Client: The target is a bacterial carrier domain-containing protein, with this sequence: MVRMEQIKEQLVFFLQNEIFDSSIRIDPDTDLFETGFDSFSLVKLLVFIEKKYNLRIPEEKLTEDTLRDVNRISELIYAFQKD

The starting antibody Fv, numbered sequentially along each chain, is: VH: QVQLQESGPGLVKPSETLSLTCTVSGGSSSSRYILNGWIRQPPGKGLEWIGSILVRVPIRYNPSLKSRVTISVDTSKNQFSLKMNSMTAADTAVYYCARNELTVEELLRASPDGYFAYWGQGTLVTVSS VL: QSALTQPPSVSGAPGQRVAISCTGSSANIGAGNYVHWYQQLPRTAPKLLIYGNSNRPSGVPDRFSGSQSGTSASLVITGLQPEDEADYFCQSYDNSLSASVFGTGTKVTVL

Computed backbone of the complex, before any changes:
């Protein structure tokens, strides 16, 4: 089971290196949709989460509010990790 | 075994809004990600992608149509919909709804807007006064 | 100025081989974006024929094959049958348009 702070670090690293240009800084509270996160980014994120944490977040939980920043995404991953 | 059926008006007046609904029946594994989309085809011409939605967020639209198109999903009715504002004669076409149900591995092989395994039969929409 | 160009038509006799090209650019096929193919029989909806350059869905005969090289893709039909008379469309993502695009379409005629 991966701890919350480790999940945040892993997500920031993924977003910074696989999604966003190196000139854009991603912090855990950065609004991802205001920085250019799109449906292609979402597909990559879903693949990363499933492979990294061996889990699939329920479809009803995948909204702009729950995916807005690393803090919220980390909370989803942490909660579903216990199942 | 997934089946799709378009429903909506076959005739729309110029400047009015088109509203179409796609009803999905059959399979839908909880282990798969759902892609829904709309494609159109003018009579005797090629296929044009209108937009796609993976899950609920974010919706991707053809940039040439984005300003007047809205796609929405109603999971409680197993339906998704297309609205297109400001219709003109150039929008006369057969409108198809389409879907895929993708695993993670299949998503790795998908274009950002996806590819479609299941199609409705299509509905002709004519824009005429 | 279509992003994916196909020959308007190709023809062959029953049993022959036909090939349909899908010519793209560095913004789409040449960027490593996958190519998908659809068959459209007269007055019917498109049917997925090939996905991810070369994969056949269950139920598609092995006489259909797809390939990709450089900025182009190809659909090959061997052992041409009368029921293969249809329109064929390629599809890929174009990075410069930020959109999925279909090829211009190819009508296959069986002589």
């Amino acid at each position: 089971m991966v701890r919350m702070e480790q999940i945040k670090e892993q997500l920031v690293f993924f977003l910074q290196n696989e999604i966003f240009d190196s000139s854009i800084r991603i912090d855990p509270d950065t609004d991802l949709f205001e920085t250019g996160f799109d449906s292609f980014s979402l597909v990559k994120l879903l693949v990363f989460i499933e492979k990294k944490y061996n889990l699939r977040i329920p479809e009803e939980k995948l909204t702009e509010d729950t995916l807005r920043d690393v803090n919220r995404i980390s909370e989803l991953i942490y909660a579903f990790q216990k199942d | 075994q997934v089946q799709l059926q378009e429903s909506g008006p076959g005739l729309v007046k110029p400047s009015e809004t088109l509203s179409l609904t796609c009803t999905v029946s059959g399979g839908s594994s909880s282990s798969r990600y759902i892609l829904n989309g709309w494609i159109r085809q003018p009579p005797g011409k090629g296929l044009e992608w209108i937009g796609s939605i993976l899950v609920r967020v974010p919706i991707r639209y053809n940039p040439s149509l984005k300003s007047r198109v809205t796609i929405s999903v109603d999971t409680s009715k197993n339906q998704f919909s297309l609205k297109m504002n400001s219709m003109t004669a150039a929008d006369t076409a057969v409108y198809y709804c389409a879907r895929n149900e993708l695993t993670v591995e299949e998503l790795l092989r998908a274009s950002p807007d996806g590819y479609f395994a299941y199609w409705g039969q299509g509905t002709l929409v004519t824009v005429s006064s | 100025q279509s992003a994916l160009t196909q020959p308007p038509s190709v023809s062959g006799a029953p049993g022959q081989r036909v090939a349909i090209s899908c010519t793209g650019s560095s913004a789409n096929i040449g960027a490593g974006n996958y190519v998908h193919w659809y068959q459209q029989l007269p007055r019917t909806a498109p049917k997925l024929l090939i996905y991810g350059n070369s994969n056949r869905p269950s139920g598609v005969p092995d006489r259909f094959s797809g390939s990709q090289s450089g900025t182009s893709a190809s659909l090959v039909i061997t052992g041409l049958q009368p029921e293969d008379e249809a329109d064929y469309f390629c599809q890929s993502y174009d990075n410069s348009l930020s959109a999925s695009v279909f090829g211009t379409g190819t009508k296959v005629t069986v002589l």

Consultant: All structures and binding effects here are computed estimates that only experiments could confirm.

Client: What happens with VH R56G+G114N in the first trial?

Consultant: The pair ranks lower than the starting design, which remains the template, our best design so far. VH Arg56 in CDR-H2 originally rests against target Glu60, while VH Gly114 in CDR-H3 has no stable contact. Glycine removes a side chain and may loosen the loop, but the variant has no reliable modelled pose, so the cause is uncertain.

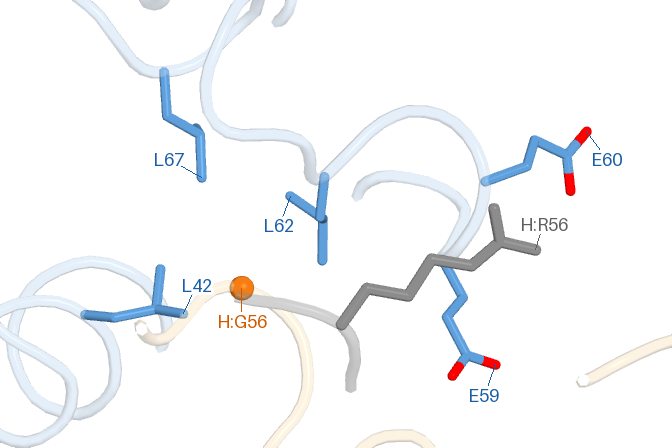
VH R56G laid onto the earlier pose near target Glu59, Glu60 and Leu62, with the old side chain gray, the new one orange and target residues blue. These views use one predicted model apiece and draw its polar contacts as dashes; the description keeps to bonds found in a majority of the models.

Client: How about VH Y33I+L107I?

Consultant: It comes out behind in the prediction. In the template, VH Tyr33 in CDR-H1 lies against target Leu46 and hydrogen-bonds to target Glu50, while VH Leu107 in CDR-H3 meets target Val43. Isoleucine cannot supply that hydrogen bond, and it branches closer to the backbone than leucine. Either could matter, but the variant cannot be placed with confidence.

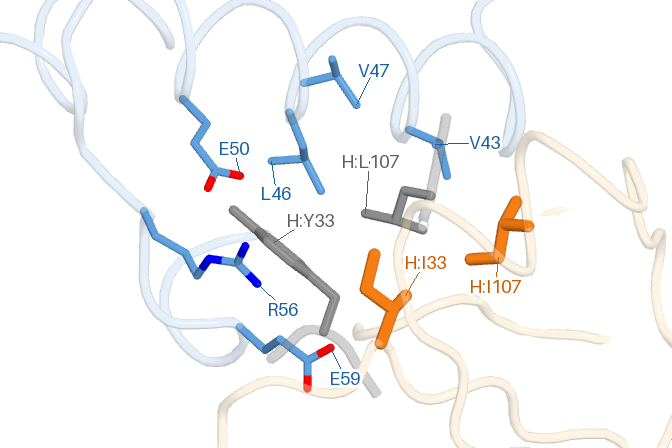
VH Y33I+L107I with target Val43, Leu46 and Glu50.

Client: And VH V55G+V57I+S111N?

Consultant: This design is predicted to bind better and becomes the template. VH Ile57 keeps valine's contacts with target Phe33, Leu42 and Thr63 and also reaches Leu62 and Glu64. VH Gly55 gives up most of valine's contact with target Glu59 and Leu62, while VH Arg56 gains a backbone-to-backbone hydrogen bond with that leucine. VH position 111 makes no lasting contact either way. CDR-H2 may fit this largely hydrophobic patch more closely, though no single replacement can take the credit.

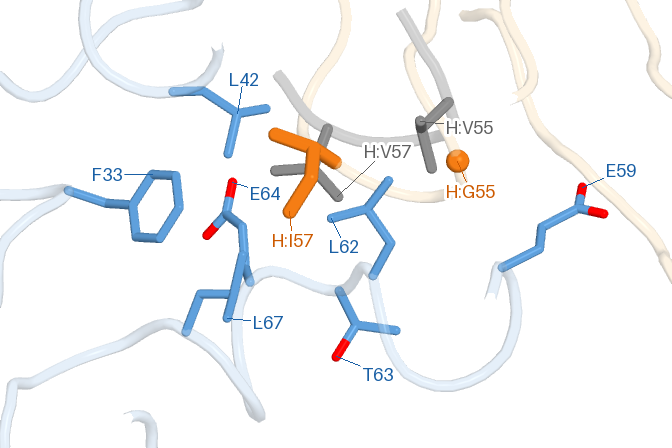
VH V57I and V55G with target Phe33, Leu42, Glu59, Leu62, Thr63 and Glu64.

Client: What does VH P112R do?

Consultant: The ranking is about the same, so the template stays. Like the proline, VH Arg112 in CDR-H3 sits against target Phe40, and it adds a salt bridge to target Asp38. The cost of taking charged groups out of water and restraining a flexible side chain may offset that attraction.

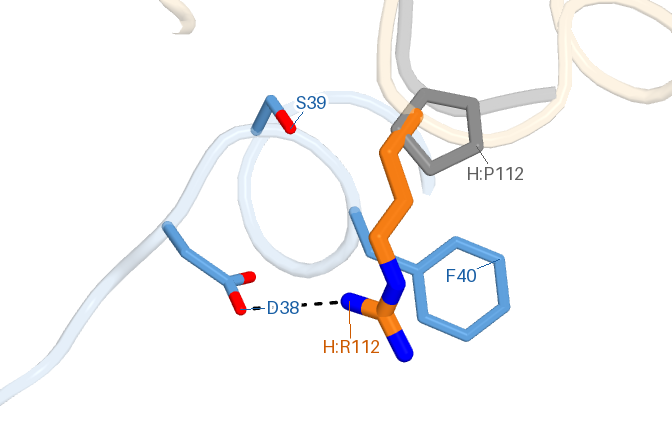
VH P112R beside target Asp38, Ser39 and Phe40.

Client: What about VH R56H?

Consultant: Histidine comes out ahead in the prediction and is carried forward. It preserves arginine's backbone hydrogen bond with target Leu62 and its contact with Thr63, and adds packing against Glu59. VH Tyr33 now reaches target Leu62 too. The compact ring may suit this edge of the site better than a long, mobile chain.

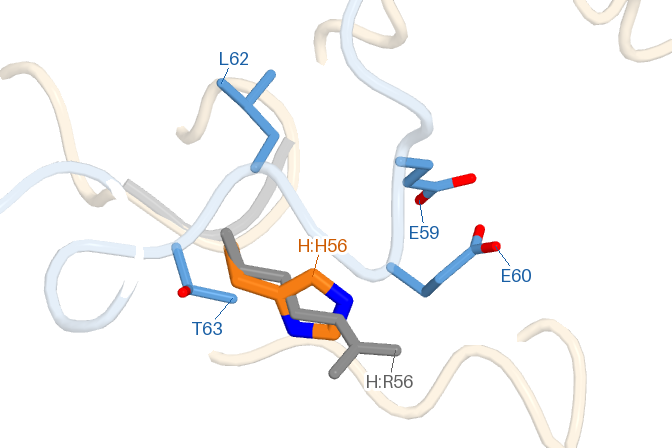
VH R56H with target Glu59, Glu60, Leu62 and Thr63.

Client: How does VH S31R+L54F+L108S fare?

Consultant: It ranks far lower than the template. VH Leu108 covers target Val43 and Val47, whereas serine only grazes Val47. VH Phe54 contacts target Leu46 and Leu62 in place of Leu42, and VH Arg31 forms a backbone hydrogen bond to target Arg56, which serine scarcely reaches.

Elsewhere, VH Tyr33 trades target Leu62 for a hydrogen bond to Glu50, VH Ile57 loses target Glu64, and VH Glu105 loses a salt bridge to target Lys51. Uncovering the hydrophobic helix face and crowding it with phenylalanine are both plausible costs.

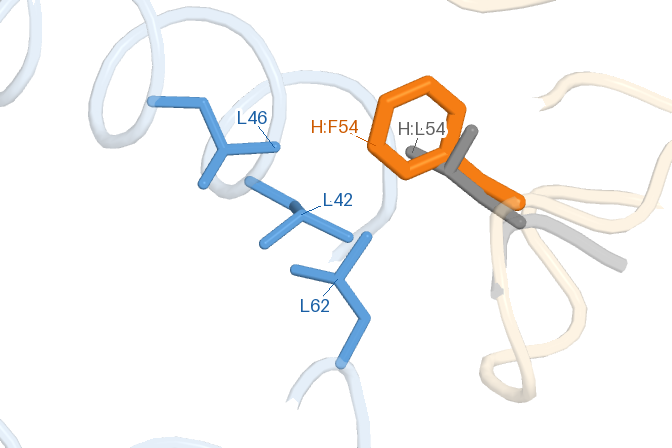
VH L54F with target Leu42, Leu46 and Leu62.

Client: And VH I57V+L102G+P112K?

Consultant: Predicted binding is much worse. Shortening VH Ile57 loses target Glu64, and VH Ala-sized or not, position 102 has no stable target contact before or after. VH Lys112 meets target Phe40 and makes a backbone hydrogen bond to Ser39, which proline only brushes here. VH Leu108 gains target Phe40, but VH Val104 leaves target Glu50. These small shifts hardly explain so large a drop; glycine might destabilize CDR-H3.

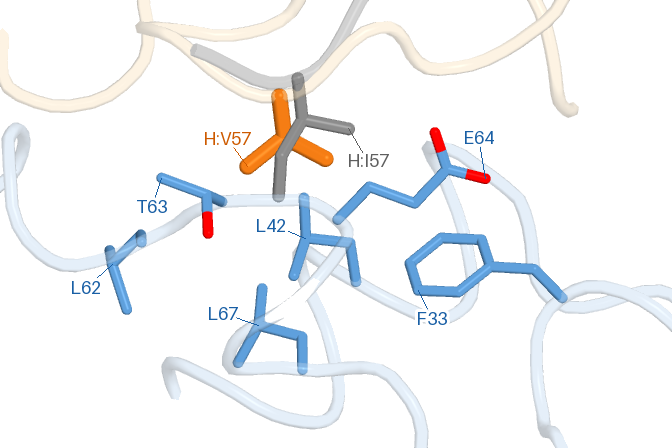
VH I57V with target Phe33, Leu42, Leu62, Thr63 and Glu64.

Client: What comes of VH Y33W+H56R+I57V?

Consultant: That combination falls far behind in the prediction. It enlarges VH Tyr33, which lies against target Leu46, Arg56 and Leu62, and reverts the CDR-H2 residues that grip the stretch around target Leu62 and Thr63. With no dependable pose, the new contacts are unknown, although the earlier single replacement already favors histidine over arginine.

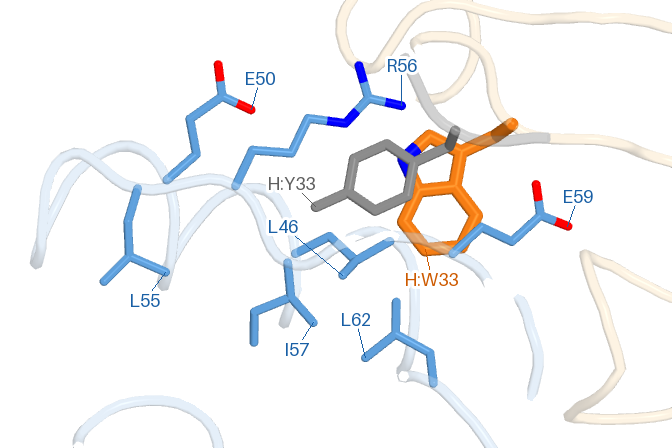
VH Y33W with target Leu46, Glu50, Arg56 and Leu62.

Client: What about VH N36K+V104A?

Consultant: The pair ranks higher and gives us a new template. VH Asn36 in CDR-H1 has no steady partner, but lysine forms a salt bridge with target Glu59. In CDR-H3, VH Ala104 touches target Leu46 and Val47, where valine meets Val47 and Glu50. VH Leu54 also gains target Leu62, VH Pro112 gains target Val43, and VH Arg60 hydrogen-bonds to target Ser39. Charge pairing and a closer approach to the helix could both contribute.

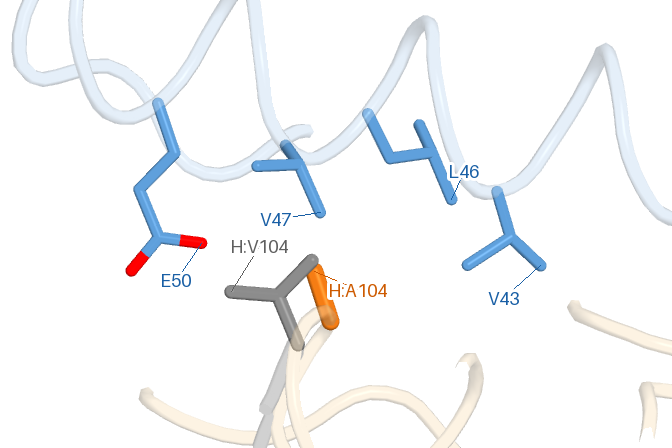
VH V104A with target Val43, Leu46, Val47 and Glu50.

Client: Does VL Y93G change anything?

Consultant: It comes out level in the prediction and is not kept. Removing this CDR-L3 ring ends its contact with target Phe40, and VH Arg60 loses its hydrogen bond to target Ser39. However, VH Leu108 now meets target Phe40, which may compensate.

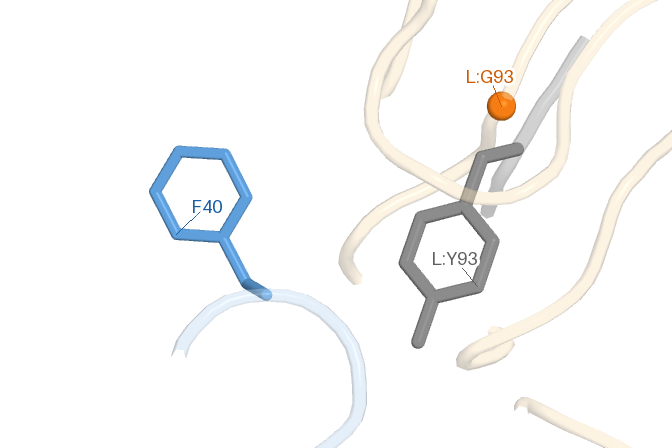
VL Y93G beside target Phe40.

Client: And VH L54N?

Consultant: This single replacement is predicted to bind far worse. VH Leu54 in CDR-H2 nestles against target Leu62, whereas asparagine only skims Leu46 and Leu62. VH Arg60 loses its bond to target Ser39, and VH Pro112 leaves target Val43. Asparagine is close to leucine in size, so its polar amide is probably a poor match for these hydrophobic neighbors.

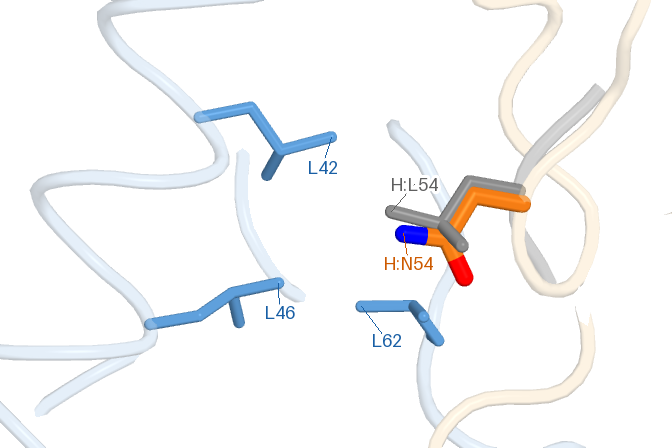
VH L54N with target Leu42, Leu46 and Leu62.

Client: How does VH Y33W+D113L compare?

Consultant: It ranks about even, leaving the template unchanged. VH Trp33 keeps tyrosine's contacts with target Leu46, Arg56 and Leu62, but exchanges the packing and backbone hydrogen bond at target Ile57 for a bond to Glu50. VH position 113 has only a glancing contact with target Ser39 either way. VH His56 gains target Glu60, while VH Leu54, Arg60 and Ala104 lose target Leu62, Ser39 and Leu46, respectively. Gains and losses may cancel.

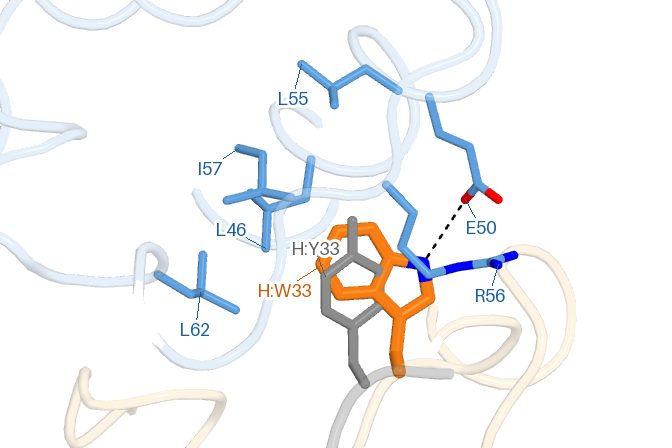
VH Y33W with target Leu46, Glu50, Arg56, Ile57 and Leu62.

Client: What happens with VH I59Y+R60S+P112R?

Consultant: It comes out ahead in the prediction, and all three replacements enter the template. VH Tyr59 in CDR-H2 extends isoleucine's contact with target Ser39 to Val43. VH Ser60 gives up arginine's hydrogen bond to target Ser39, and VH Arg112 keeps only Phe40 of proline's target partners Ser39, Phe40 and Val43. VH Leu108 gains target Phe40 as VL Tyr93 loses it. The larger ring may cover the helix better, but its share is unresolved, and VH P112R alone is neutral on an earlier template.

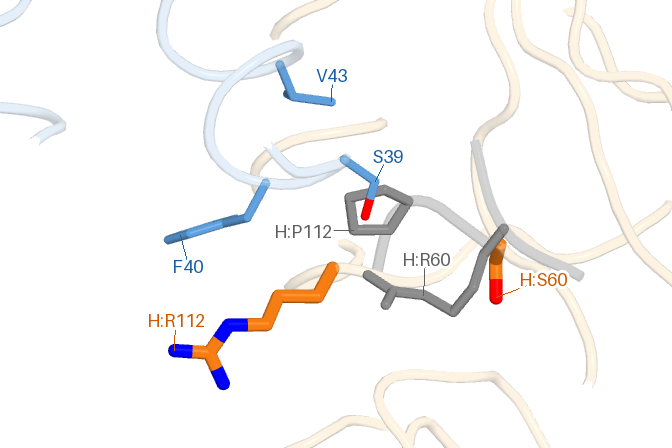
VH P112R and R60S with target Ser39, Phe40 and Val43.

Client: And VH H56N+Y59I+N111S?

Consultant: This one ranks lower. VH Asn56 retains histidine's backbone bond with target Leu62 and contact with Thr63, and adds a hydrogen bond to the backbone of Glu59. VH Ile59 keeps target Ser39 but loses Val43, while VH position 111 still lacks a stable contact. The lost packing may outweigh the extra bond, though the effects are not separated.

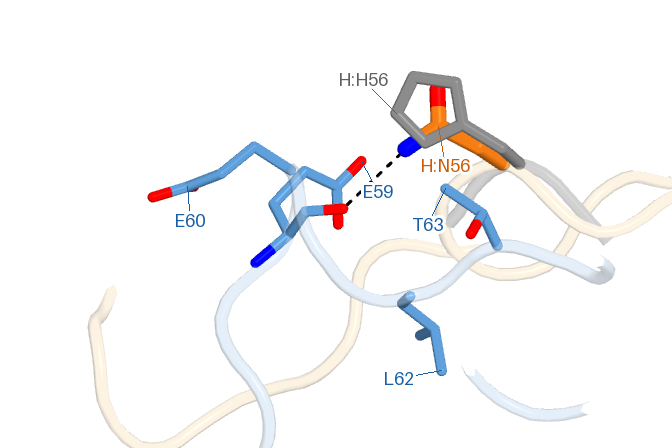
VH H56N with target Glu59, Glu60, Leu62 and Thr63.

Client: What does VH Y33W do by itself?

Consultant: On this template it is predicted to bind worse. Tryptophan again bonds to target Glu50 and gives up both the packing and the backbone hydrogen bond at target Ile57. VH Ala104 also loses target Leu46 and Val47, and VH Leu108 loses target Phe40. The bulkier ring may disturb how CDR-H3 sits, with a cost that depends on context, since the version paired with VH D113L ranks level with its own template.

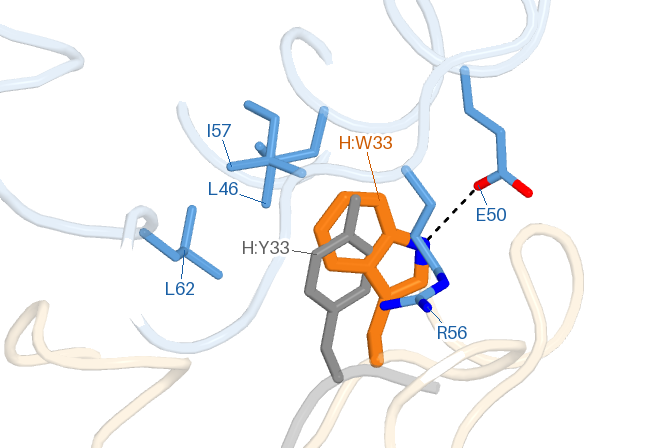
VH Y33W with target Leu46, Glu50, Arg56, Ile57 and Leu62.

Client: How about VH Y33F+R112F?

Consultant: The prediction puts it behind the template. VH Phe33 still meets target Leu46, Arg56 and Leu62, but loses Ile57, having no hydroxyl to bond with its backbone. The backbone hydrogen bonds from VH Ser30 and Arg32 to target Arg56 disappear too. VH Phe112 touches target Phe40 just as arginine does. This suggests the hydroxyl helps anchor CDR-H1, although the second replacement could contribute.

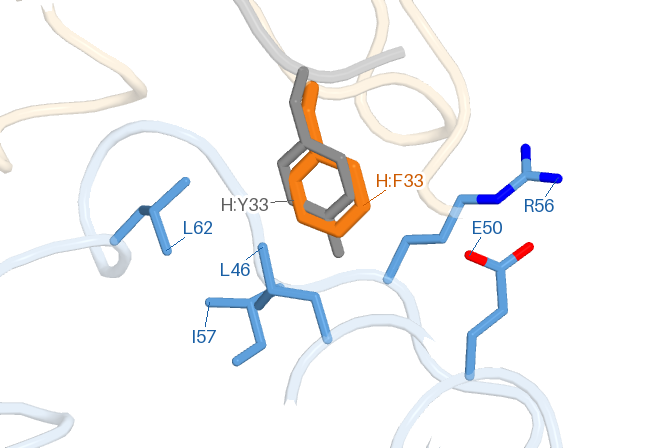
VH Y33F with target Leu46, Glu50, Arg56, Ile57 and Leu62.

Client: And VH Y59F?

Consultant: Predicted binding is essentially unchanged, so tyrosine stays. Phenylalanine keeps the contacts with target Ser39 and Val43 and adds Leu42. Here the hydroxyl appears dispensable, with the ring supplying the packing.

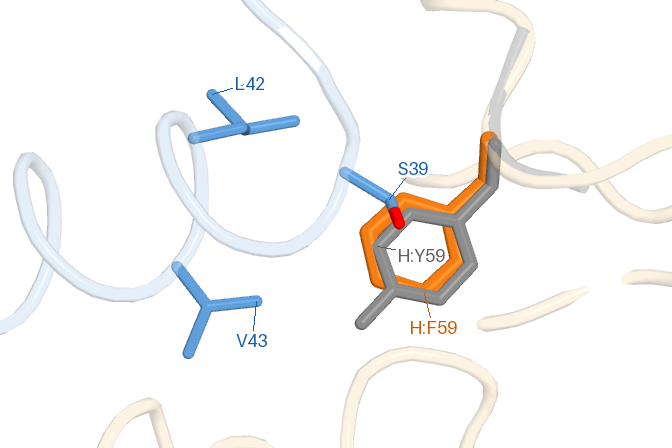
VH Y59F with target Ser39, Leu42 and Val43.

Client: What about VH I34L+I57L?

Consultant: The pair ranks lower than the template. VH Leu34 in CDR-H1 still meets target Glu59, and VH Leu57 keeps target Phe33, Leu42, Leu62, Thr63 and Glu64. The only visible loss is packing between VH Tyr33 and target Ile57. The contacts explain little, though altered branching could subtly change either loop's fit.

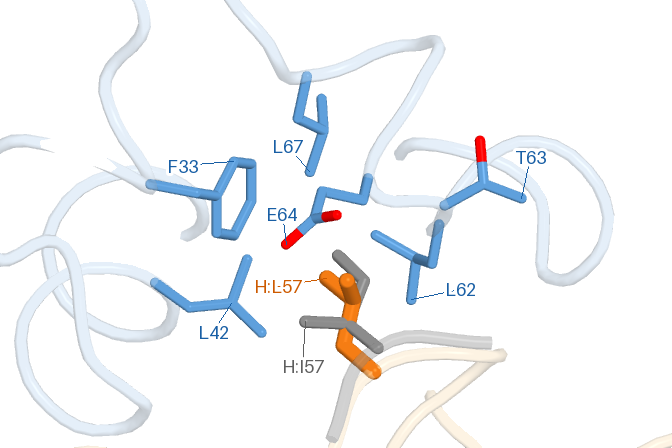
VH I57L with target Phe33, Leu42, Leu62, Thr63 and Glu64.

Client: Which design is best overall?

Consultant: The template carrying VH N36K+V55G+R56H+V57I+I59Y+R60S+V104A+S111N+P112R ranks far higher than the start and has a confidently predicted interface. Its sequence is: VH: QVQLQESGPGLVKPSETLSLTCTVSGGSSSSRYILKGWIRQPPGKGLEWIGSILGHIPYSYNPSLKSRVTISVDTSKNQFSLKMNSMTAADTAVYYCARNELTAEELLRANRDGYFAYWGQGTLVTVSS VL: QSALTQPPSVSGAPGQRVAISCTGSSANIGAGNYVHWYQQLPRTAPKLLIYGNSNRPSGVPDRFSGSQSGTSASLVITGLQPEDEADYFCQSYDNSLSASVFGTGTKVTVL

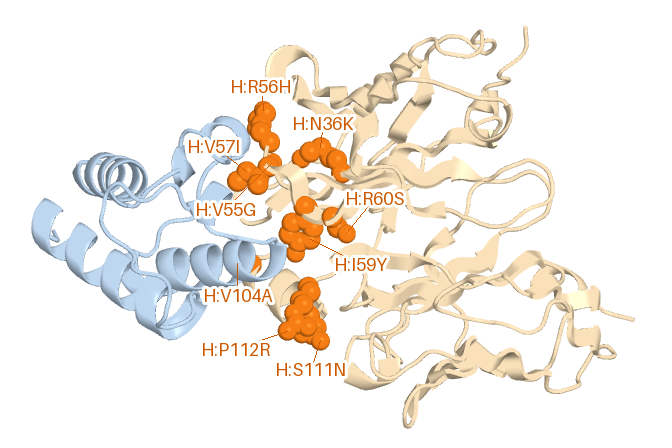
The final complex, with the target pale blue, the binder pale orange and side chains that differ from the start as orange spheres.

Client: What does this target want from a binder?

Consultant: The predictions favor hydrophobic cover for the target helix bearing Phe40, Val43, Leu46 and Val47, supplied by a small VH Ala104, leucines at VH 107 and 108, and an aromatic ring at VH 59. Around target Leu62, they favor VH Leu54 and Ile57, with VH His56 pairing backbone to backbone. VH Tyr33 links helix and loop, its hydroxyl reaching the backbone of target Ile57, while VH Lys36 offers a positive charge to target Glu59. Several of these preferences rest on combined replacements, whereas VH His56, Leu54 and Tyr33 have support from single ones.

VH position 112 and VL position 93 look more tolerant. The predictions argue against a polar amide at VH 54 and, less directly, against serine at VH 108 or exchanging VH Tyr33 for a bulkier or hydroxyl-free residue. They give little reason to sacrifice close packing for an extra hydrogen bond.